# Substitutions in a nanobody directed at an IDEAL domain-containing protein

The target, an IDEAL domain-containing protein from Bacillales: MYVRLHKYHSEKFALCIKTDVIENFLIINMNCTKLSTLVFTKELSGSSIIIRGINANLQGNYAYDSADAFMEINLIEIDFPDNSDGDLEDEILKIAQKISNEFLWKIDLRE

The starting nanobody, numbered sequentially along its chain: QVQLVESGGGLVQAGGSLRLSCAASRRISSFSSMAWFRQAPGKEREFVAKISGRSGSTTYGDSVKGRFTISRDNAEYLVYLQMDSLKPEDTAVYYCAAKNRFSIGPGEVPYTYWGQGTQVTVSS

Here is the predicted structure of the unmutated complex.
């Protein structure tokens, strides 16, 4: 396990959100299905997407996996099928916007 | 689920060239960007080069600008790092990394997918 540069938000929010808070929001308000701690799925237009909560300050050099159980997180990532088209991506953006609005976080829209 | 595998590292004399490859298990356009980083023993990981997943725009670290070129193949599963005019200070483990398009957080989004790295050694 390798610790990389931590990034806490500069826009007056706590740098992390408690895991219980985000999990309740995703289950109750976003109607996501919990697969494991900090790992959720949701059906969109016949495709399944994966939503993961991450504490970026603790990640190593390998692909992230769901075995890490964080008590608080500072990042949410959404994965989707490789053969997805633009319509699915537009729906995913709407999901990302709802999460962004709830926690007053930002979606990385750069390039 | 996402896998990144680097190849092409090795031993080369100063002034020489190497090309590194990164094979991704997803289309490059499905990421916000892909990048090369490097880490020499006892040093912090250093940004080398980045290519945007959709536009193909490139960015380079100051220490490699003009000598290294990042590119991708037409099939969208391979990213390359062409390294020319190599110097002993380029000796490092080189890592391929990718940033998700749909990452939400309070600040700058990190690269969350990383390969295992490939060693580049430049002898003087």
């Amino acid at each position: 396990m390798y610790v990389r540069l931590h990034k806490y938000h500069s826009e007056k929010f706590a740098l992390c959100i408690k895991t219980d808070v985000i999990e309740n929001f995703l289950i109750i308000n976003m109607n996501c299905t919990k697969l494991s701690t900090l790992v959720f799925t949701k059906e969109l237009s016949g495709s399944s997407i994966i939503i993961r909560g991450i504490n970026a300050n603790l990640q190593g050099n390998y692909a992230y996996d769901s075995a890490d159980a964080f008590m608080e997180i500072n990042l949410i990532e959404i994965d989707f099928p490789d053969n997805s088209d633009g319509d699915l991506e537009d729906e995913i953006l709407k999901i990302a916007q709802k999460i962004s609005n709830e926690f007053l976080w930002k979606i990385d829209l750069r390039e | 689920q996402v896998q990144l595998v680097e190849s092409g590292g090795g031993l080369v004399q100063a002034g020489g060239s190497l090309r590194l490859s990164c094979a991704a298990s997803r289309r490059i356009s499905s990421f916000s960007s892909m990048a090369w980083f490097r880490q020499a023993p006892g040093k912090e990981r250093e940004f080398v080069a980045k290519i945007s997943g959709r536009s193909g725009s490139t960015t380079y670290g100051d220490s490699v600008k003009g000598r290294f070129t990042i590119s991708r193949d037409n099939a969208e599963y391979l990213v390359y790092l062409q390294m020319d005019s190599l110097k002993p200070e380029d000796t490092a483990v080189y890592y391929c990394a990718a940033k998700n398009r749909f990452s939400i957080g309070p600040g700058e989004v990190p690269y969350t997918y990383w390969g295992q790295g490939t060693q580049v050694t430049v002898s003087s």

All structures and binding effects here are computed estimates that await experimental confirmation.

## I104Y and Y113Q

Both positions lie in the nanobody's CDR3. I104 pairs its backbone with target I76 and nestles among target I76, I78, A96, I99, S100, W105 and I107, while Y113 hydrogen-bonds to target D79.

The thing to know about this pair is that it is predicted to weaken the interaction, so the starting design remains the reference, the best design so far. The mutant cannot be placed reliably on the target. Tyrosine may suit the largely aliphatic pocket poorly, though Y113Q could also contribute.

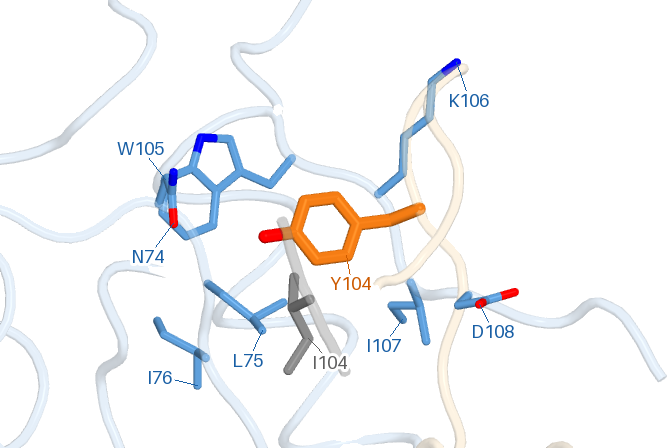
I104Y overlaid on the reference pose near target I76, W105 and I107, with the old side chain gray, the new one orange and target residues blue. The close-ups each come from a single predicted structure, whose polar contacts are dashed; a bond that most other predictions lack is treated as absent in the text.

## I104S and G105M

The pocket residue I104 now changes along with its neighbor G105, whose backbone hydrogen-bonds to that of target K106.

With these substitutions, the binder is expected to bind less tightly. No dependable pose emerges. Small, polar serine would plausibly leave the hydrophobic pocket underfilled, and methionine's share is unknown.

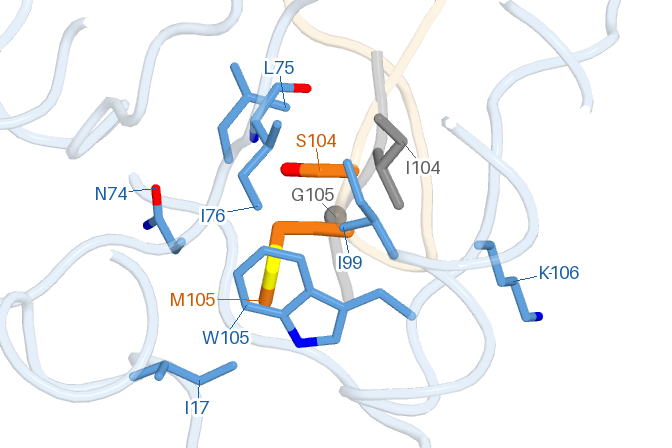
I104S and G105M overlaid on the reference pose near target I76, I99, W105 and K106.

## S32N and F102Y

S32, in CDR1, hydrogen-bonds to the backbone of target R110. F102, in CDR3, pairs its backbone with target I78 and rests against target F80, E89, I92 and L93.

Next to the reference, this mutant is predicted to bind better, and it becomes the new reference. Y102 keeps those contacts, reaches target L109 and hydrogen-bonds to target E89. N32 retains its bond and also touches target E111, to which the binder's R101 moves its salt bridge from target E89. Tyrosine seems well matched to a hydrophobic patch with an acidic rim, although either substitution could supply the gain.

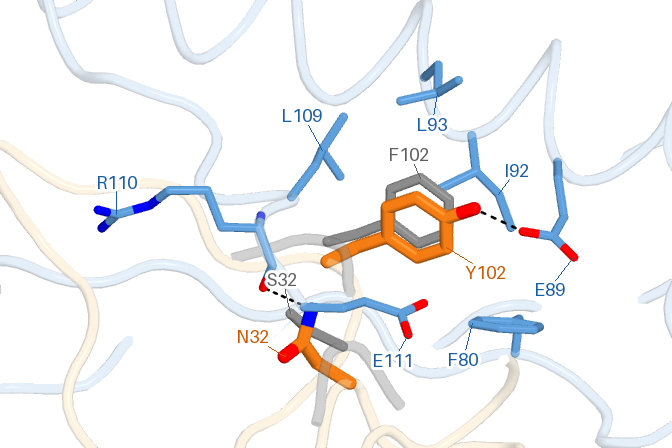
F102Y and S32N with target F80, E89, I92, R110 and E111.

## R27F and Y113W

In the reference, R27 of CDR1 lies against target D82, and Y113 hydrogen-bonds to target E77.

When both are replaced, the predicted outcome is a steep decline in binding. The model finds no convincing arrangement of the complex. Phenylalanine removes a positive charge beside an aspartate and tryptophan removes a hydroxyl, so both may suit this acidic surface less well.

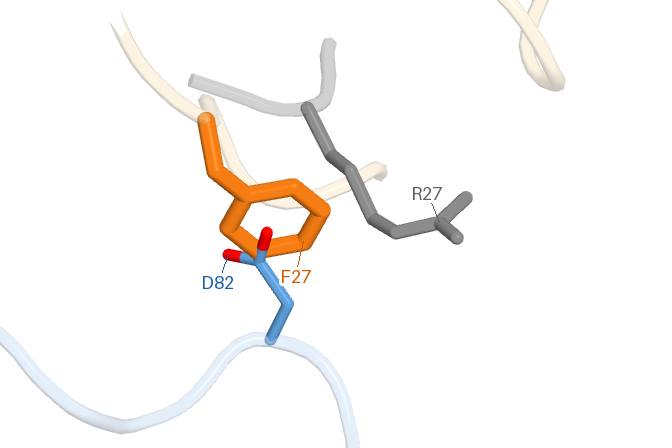
R27F overlaid on the reference pose beside target D82.

## N100Q and S103W

The CDR3 residue N100 touches target E77 and hydrogen-bonds to target D79. S103 hydrogen-bonds to target E77 and pairs its backbone with target D108.

Applied to the reference, these substitutions strongly disfavor predicted binding. The mutant's placement is uncertain. Tryptophan may disturb the loop where it runs close along the target, but the longer glutamine cannot be excluded.

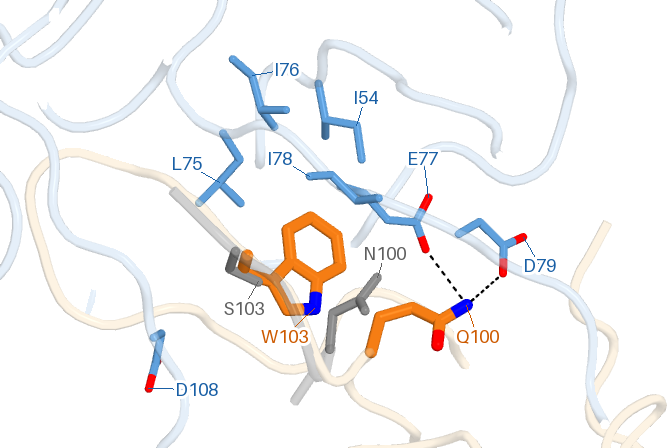
S103W and N100Q near target L75, E77, D79 and D108.

## Y102T and E108Q

Y102 covers the patch around target F80 and I92 and bonds to target E89. The binder's E108, also in CDR3, forms a salt bridge with target R110.

The thing to know here is that the computed interaction becomes much weaker. No pose can be trusted. Threonine is probably too short to replace the ring, and glutamine gives up the charge of the salt bridge.

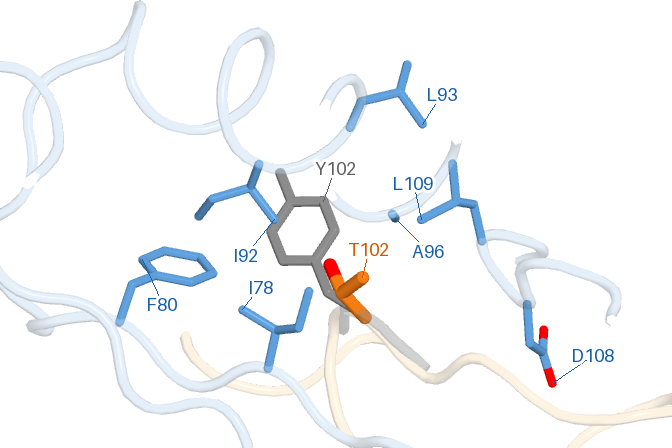
Y102T among target I78, F80, I92, L93 and L109.

## N100G and I104Y

N100 contacts target E77 and D79, while I104 fills the pocket lined by target I76, A96 and I107.

With this pair, the binder is expected to bind far less tightly. The complex is again poorly defined. A second setback involving I104Y adds suspicion that the pocket disfavors tyrosine, though glycine also strips position 100 of its side chain.

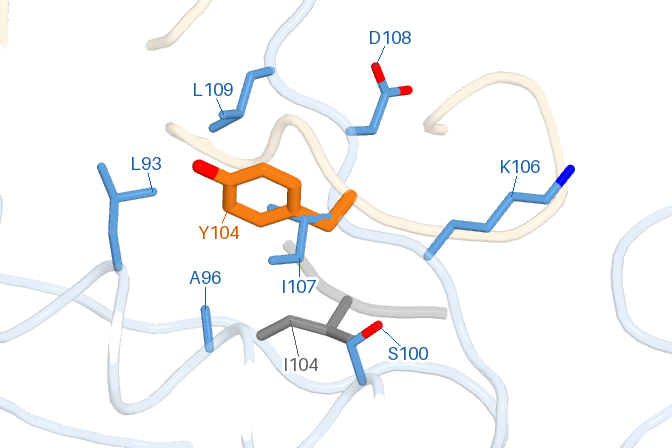
I104Y overlaid on the reference pose near target A96, S100 and I107.

## S52R and T112S

The binder's S52, in CDR2, touches target E111. T112, in CDR3, lies against target Y62 and E77 and hydrogen-bonds to the latter.

Compared with the reference, this mutant binds better in the prediction, and both substitutions are carried forward. R52 forms salt bridges with target D108 and E111 and bonds to the backbone of target R110. S112 keeps the bond to target E77 and touches target Y64. The pose shifts: the binder's N32 now bonds to the backbone of target D108, and its R26 loses a salt bridge with target D79. A long cationic side chain among acids is an appealing explanation, but its effect is not isolated.

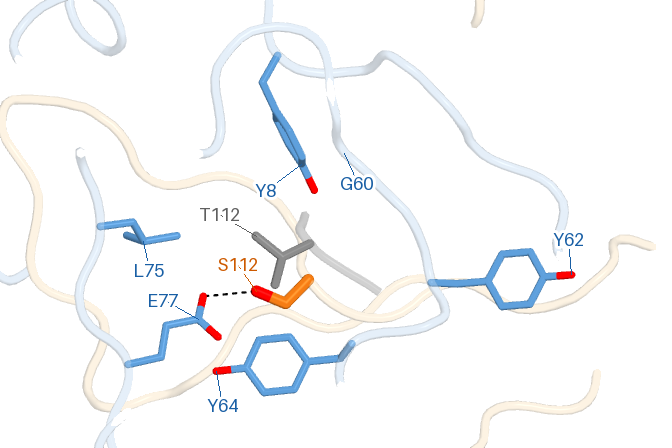
T112S with target Y62, Y64 and E77.

## G105R and S112Y

G105 meets target K106 through its backbone, and S112 contacts target Y64 and E77.

Once these changes are made, the expected outcome for binding is a sharp decline. The mutant has no well-supported pose. Arginine would add positive charge near a target lysine, and tyrosine may crowd position 112, but neither explanation is established.

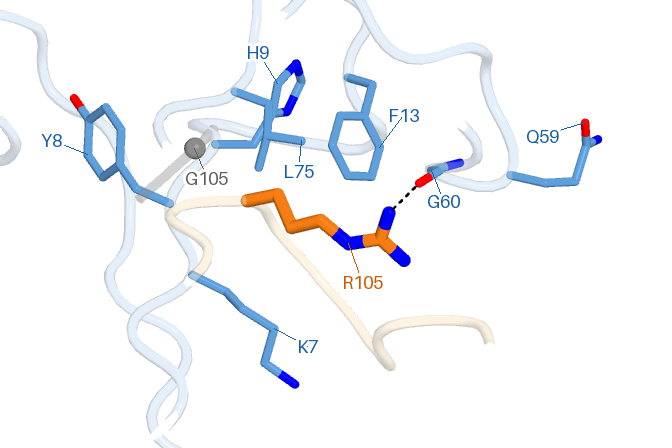
G105R near target F13, Q59 and L75.

## E108P and Y113I

The binder's E108 now only grazes target F13, while Y113 rests on target Y64.

Applied to the reference, the pair is computed to disfavor binding heavily. No reliable complex results. The sparse contacts do little to explain so large an effect. Proline may distort CDR3, or the aromatic ring at 113 may be missed.

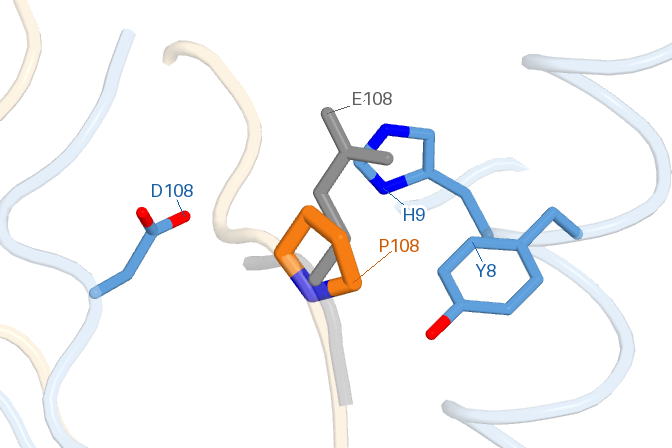
E108P near target Y8, H9 and D108.

## Y102F and S103R

Y102 sits on the hydrophobic patch and bonds to target E89, and S103 touches and hydrogen-bonds to target E77.

The thing to know about this mutant is that its predicted interaction is greatly weakened. Its position on the target is unresolved. Phenylalanine gives up the hydroxyl but occupied this patch in the starting design, so the large arginine is the likelier difficulty.

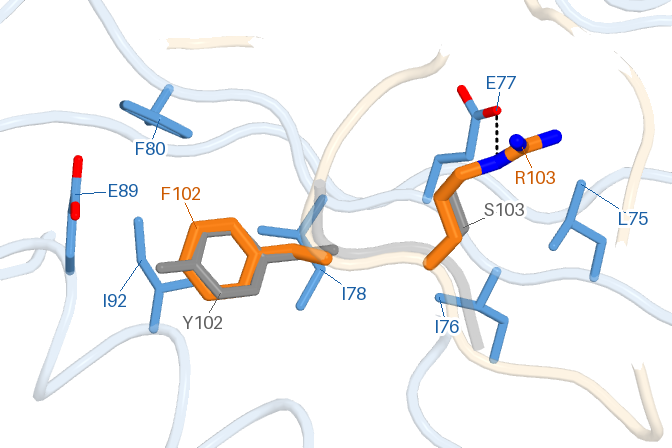
Y102F and S103R near target E77, F80, E89 and I92.

## N100L and S112T

N100 and S112 both hydrogen-bond to target E77, and S112 also touches target Y64.

With these substitutions, the binder is expected to bind more tightly, and the mutant takes over as the reference. L100 lies against target E77 and D79, while the restored T112 only brushes target L75 and E77. Elsewhere in the binder, R26 regains its salt bridge with target D79 at the expense of one with target D82, and Y102 regains contact with target L93. Both replaced hydrogen bonds disappear, so the gain may reflect shape or better seating of the loop.

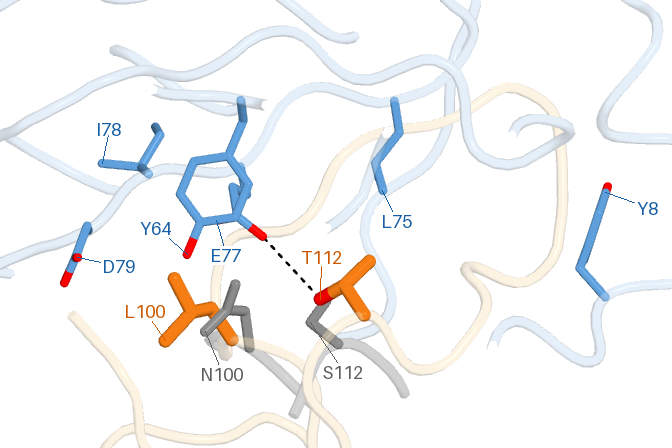
N100L and S112T with target L75, E77 and D79.

## R54N and Y102M

R54, in CDR2, forms a salt bridge with target E89 and touches target E111. Y102 also bonds to target E89 from its hydrophobic patch.

Next to the reference, this mutant is predicted to bind much worse. The model cannot settle on a pose. Both side-chain bonds to target E89 are put at risk together, and flexible methionine may cover the patch less well than a ring.

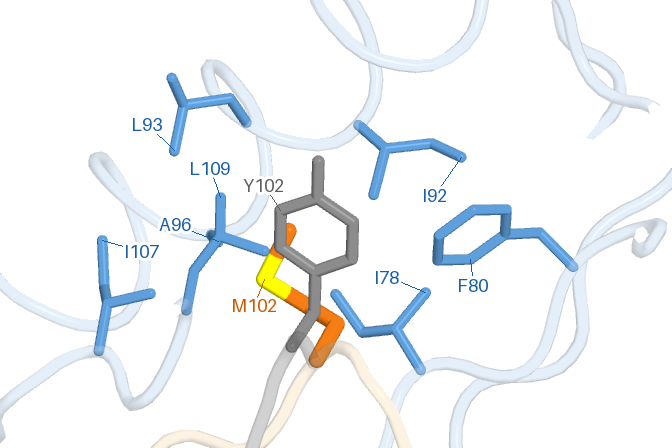
Y102M among target I78, F80, I92 and L93.

## R26Q and R52H

R26, in CDR1, forms a salt bridge with target D79. The binder's R52 pairs with target D108 and E111 and bonds to the backbone of target R110.

When both arginines are exchanged, the computed outcome is a large decline in binding. Q26 keeps a hydrogen bond to target D79, and H52 merely touches target E111. The binder's K99 picks up target D108, and its R101 returns from target E111 to E89. These rearrangements apparently cannot make up for losing positive charge against an acidic surface.

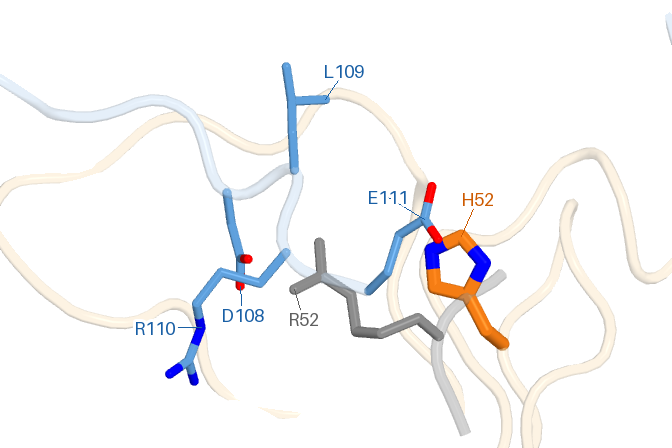
R52H with target D108, R110 and E111.

## N32R and S103Y

N32 bonds to the backbone of target D108. S103 now makes only glancing contacts, including with target L75 and E77.

Applied to the reference, these substitutions are predicted to disfavor binding strongly. Yet both residues find partners: R32 forms a salt bridge with target E111 and bonds to the backbone of target L109, while Y103 touches target L75, bonds to target E77 and pairs its backbone with target D108. The pose shifts, however, and the binder's R52 loses its bonds to target D108 and R110, as does R27 its backbone bond to target D82. The new contacts seem to displace more valuable ones.

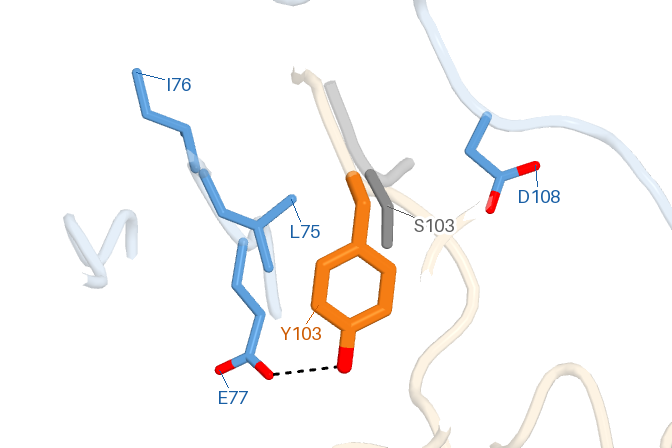
S103Y with target L75, I76, E77 and D108.

## R27K and I104Y

R27 touches target D82 and bonds to it through the backbone, and I104 still occupies its pocket.

The thing to know about this combination is that it is expected to weaken the interaction severely. No credible pose is found. Lysine preserves the charge, so suspicion falls mainly on I104Y, which has accompanied a decline with every partner tried.

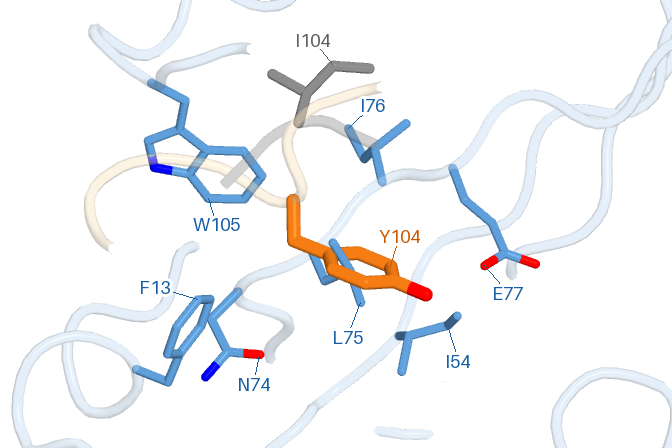
I104Y overlaid on the reference pose near target I76, E77 and W105.

## S30G and G105Y

S30, in CDR1, scarcely reaches target F80. G105 offers only its backbone bond to target K106.

With this pair, the binder is expected to bind more tightly, and both substitutions are kept. Y105 preserves the backbone bond and lays its ring against target A56, N74 and L75, while G30 remains marginal. The binder's R45 gains contact with target N61, though Y102 loses its backbone pairing with target I78 and V109 leaves target L75. The added ring surface is a plausible source of the gain, but glycine may contribute. The earlier setbacks with methionine and arginine at 105 evidently do not mean that only glycine fits.

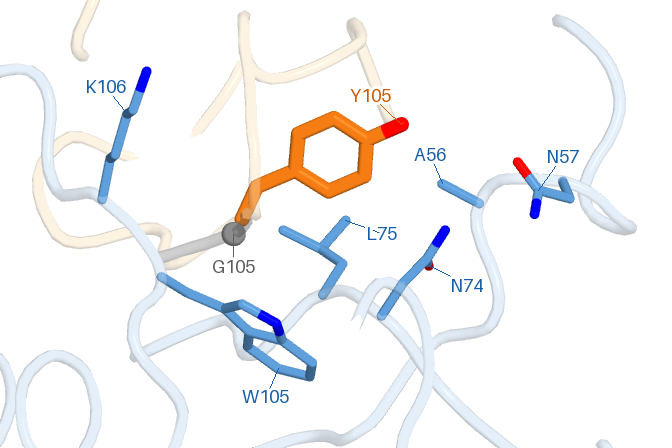
G105Y with target A56, N74, L75 and K106.

## What the target asks of a binder

The best design overall carries S30G, S32N, S52R, N100L, F102Y and G105Y. It is predicted to bind far better than the starting nanobody, with a confidently modelled interface.

Its sequence: QVQLVESGGGLVQAGGSLRLSCAASRRISGFNSMAWFRQAPGKEREFVAKIRGRSGSTTYGDSVKGRFTISRDNAEYLVYLQMDSLKPEDTAVYYCAAKLRYSIYPGEVPYTYWGQGTQVTVSS

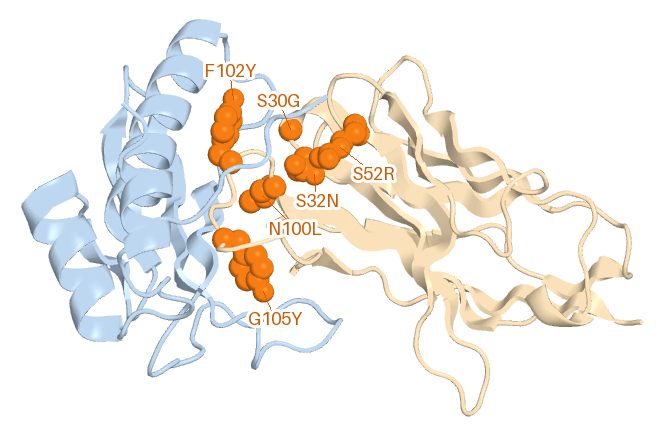
The whole final complex, with the target pale blue, the binder pale orange and side chains that differ from the start as orange spheres.

The predictions favor a hydrophobic CDR3 core, held by backbone bonds to target I76 and K106. They favor isoleucine in the pocket at binder position 104, tyrosine at 102 to span the hydrophobic patch and reach target E89, and tyrosine at 105 against target L75. Leucine suits position 100, and small residues suit 103 and 112.

Around this core, they favor arginines at binder positions 26, 27, 52, 54 and 101, facing target D79, D82, D108, E89 and E111, respectively. Asparagine at 32 and tyrosine at 113 supply hydrogen bonds.

The predictions argue against tyrosine or serine at 104, losing the ring at 102, enlarging 103, replacing Y113, and removing positive charge from the acidic rim. Because every substitution was tested in a pair, these preferences for individual positions remain inferences.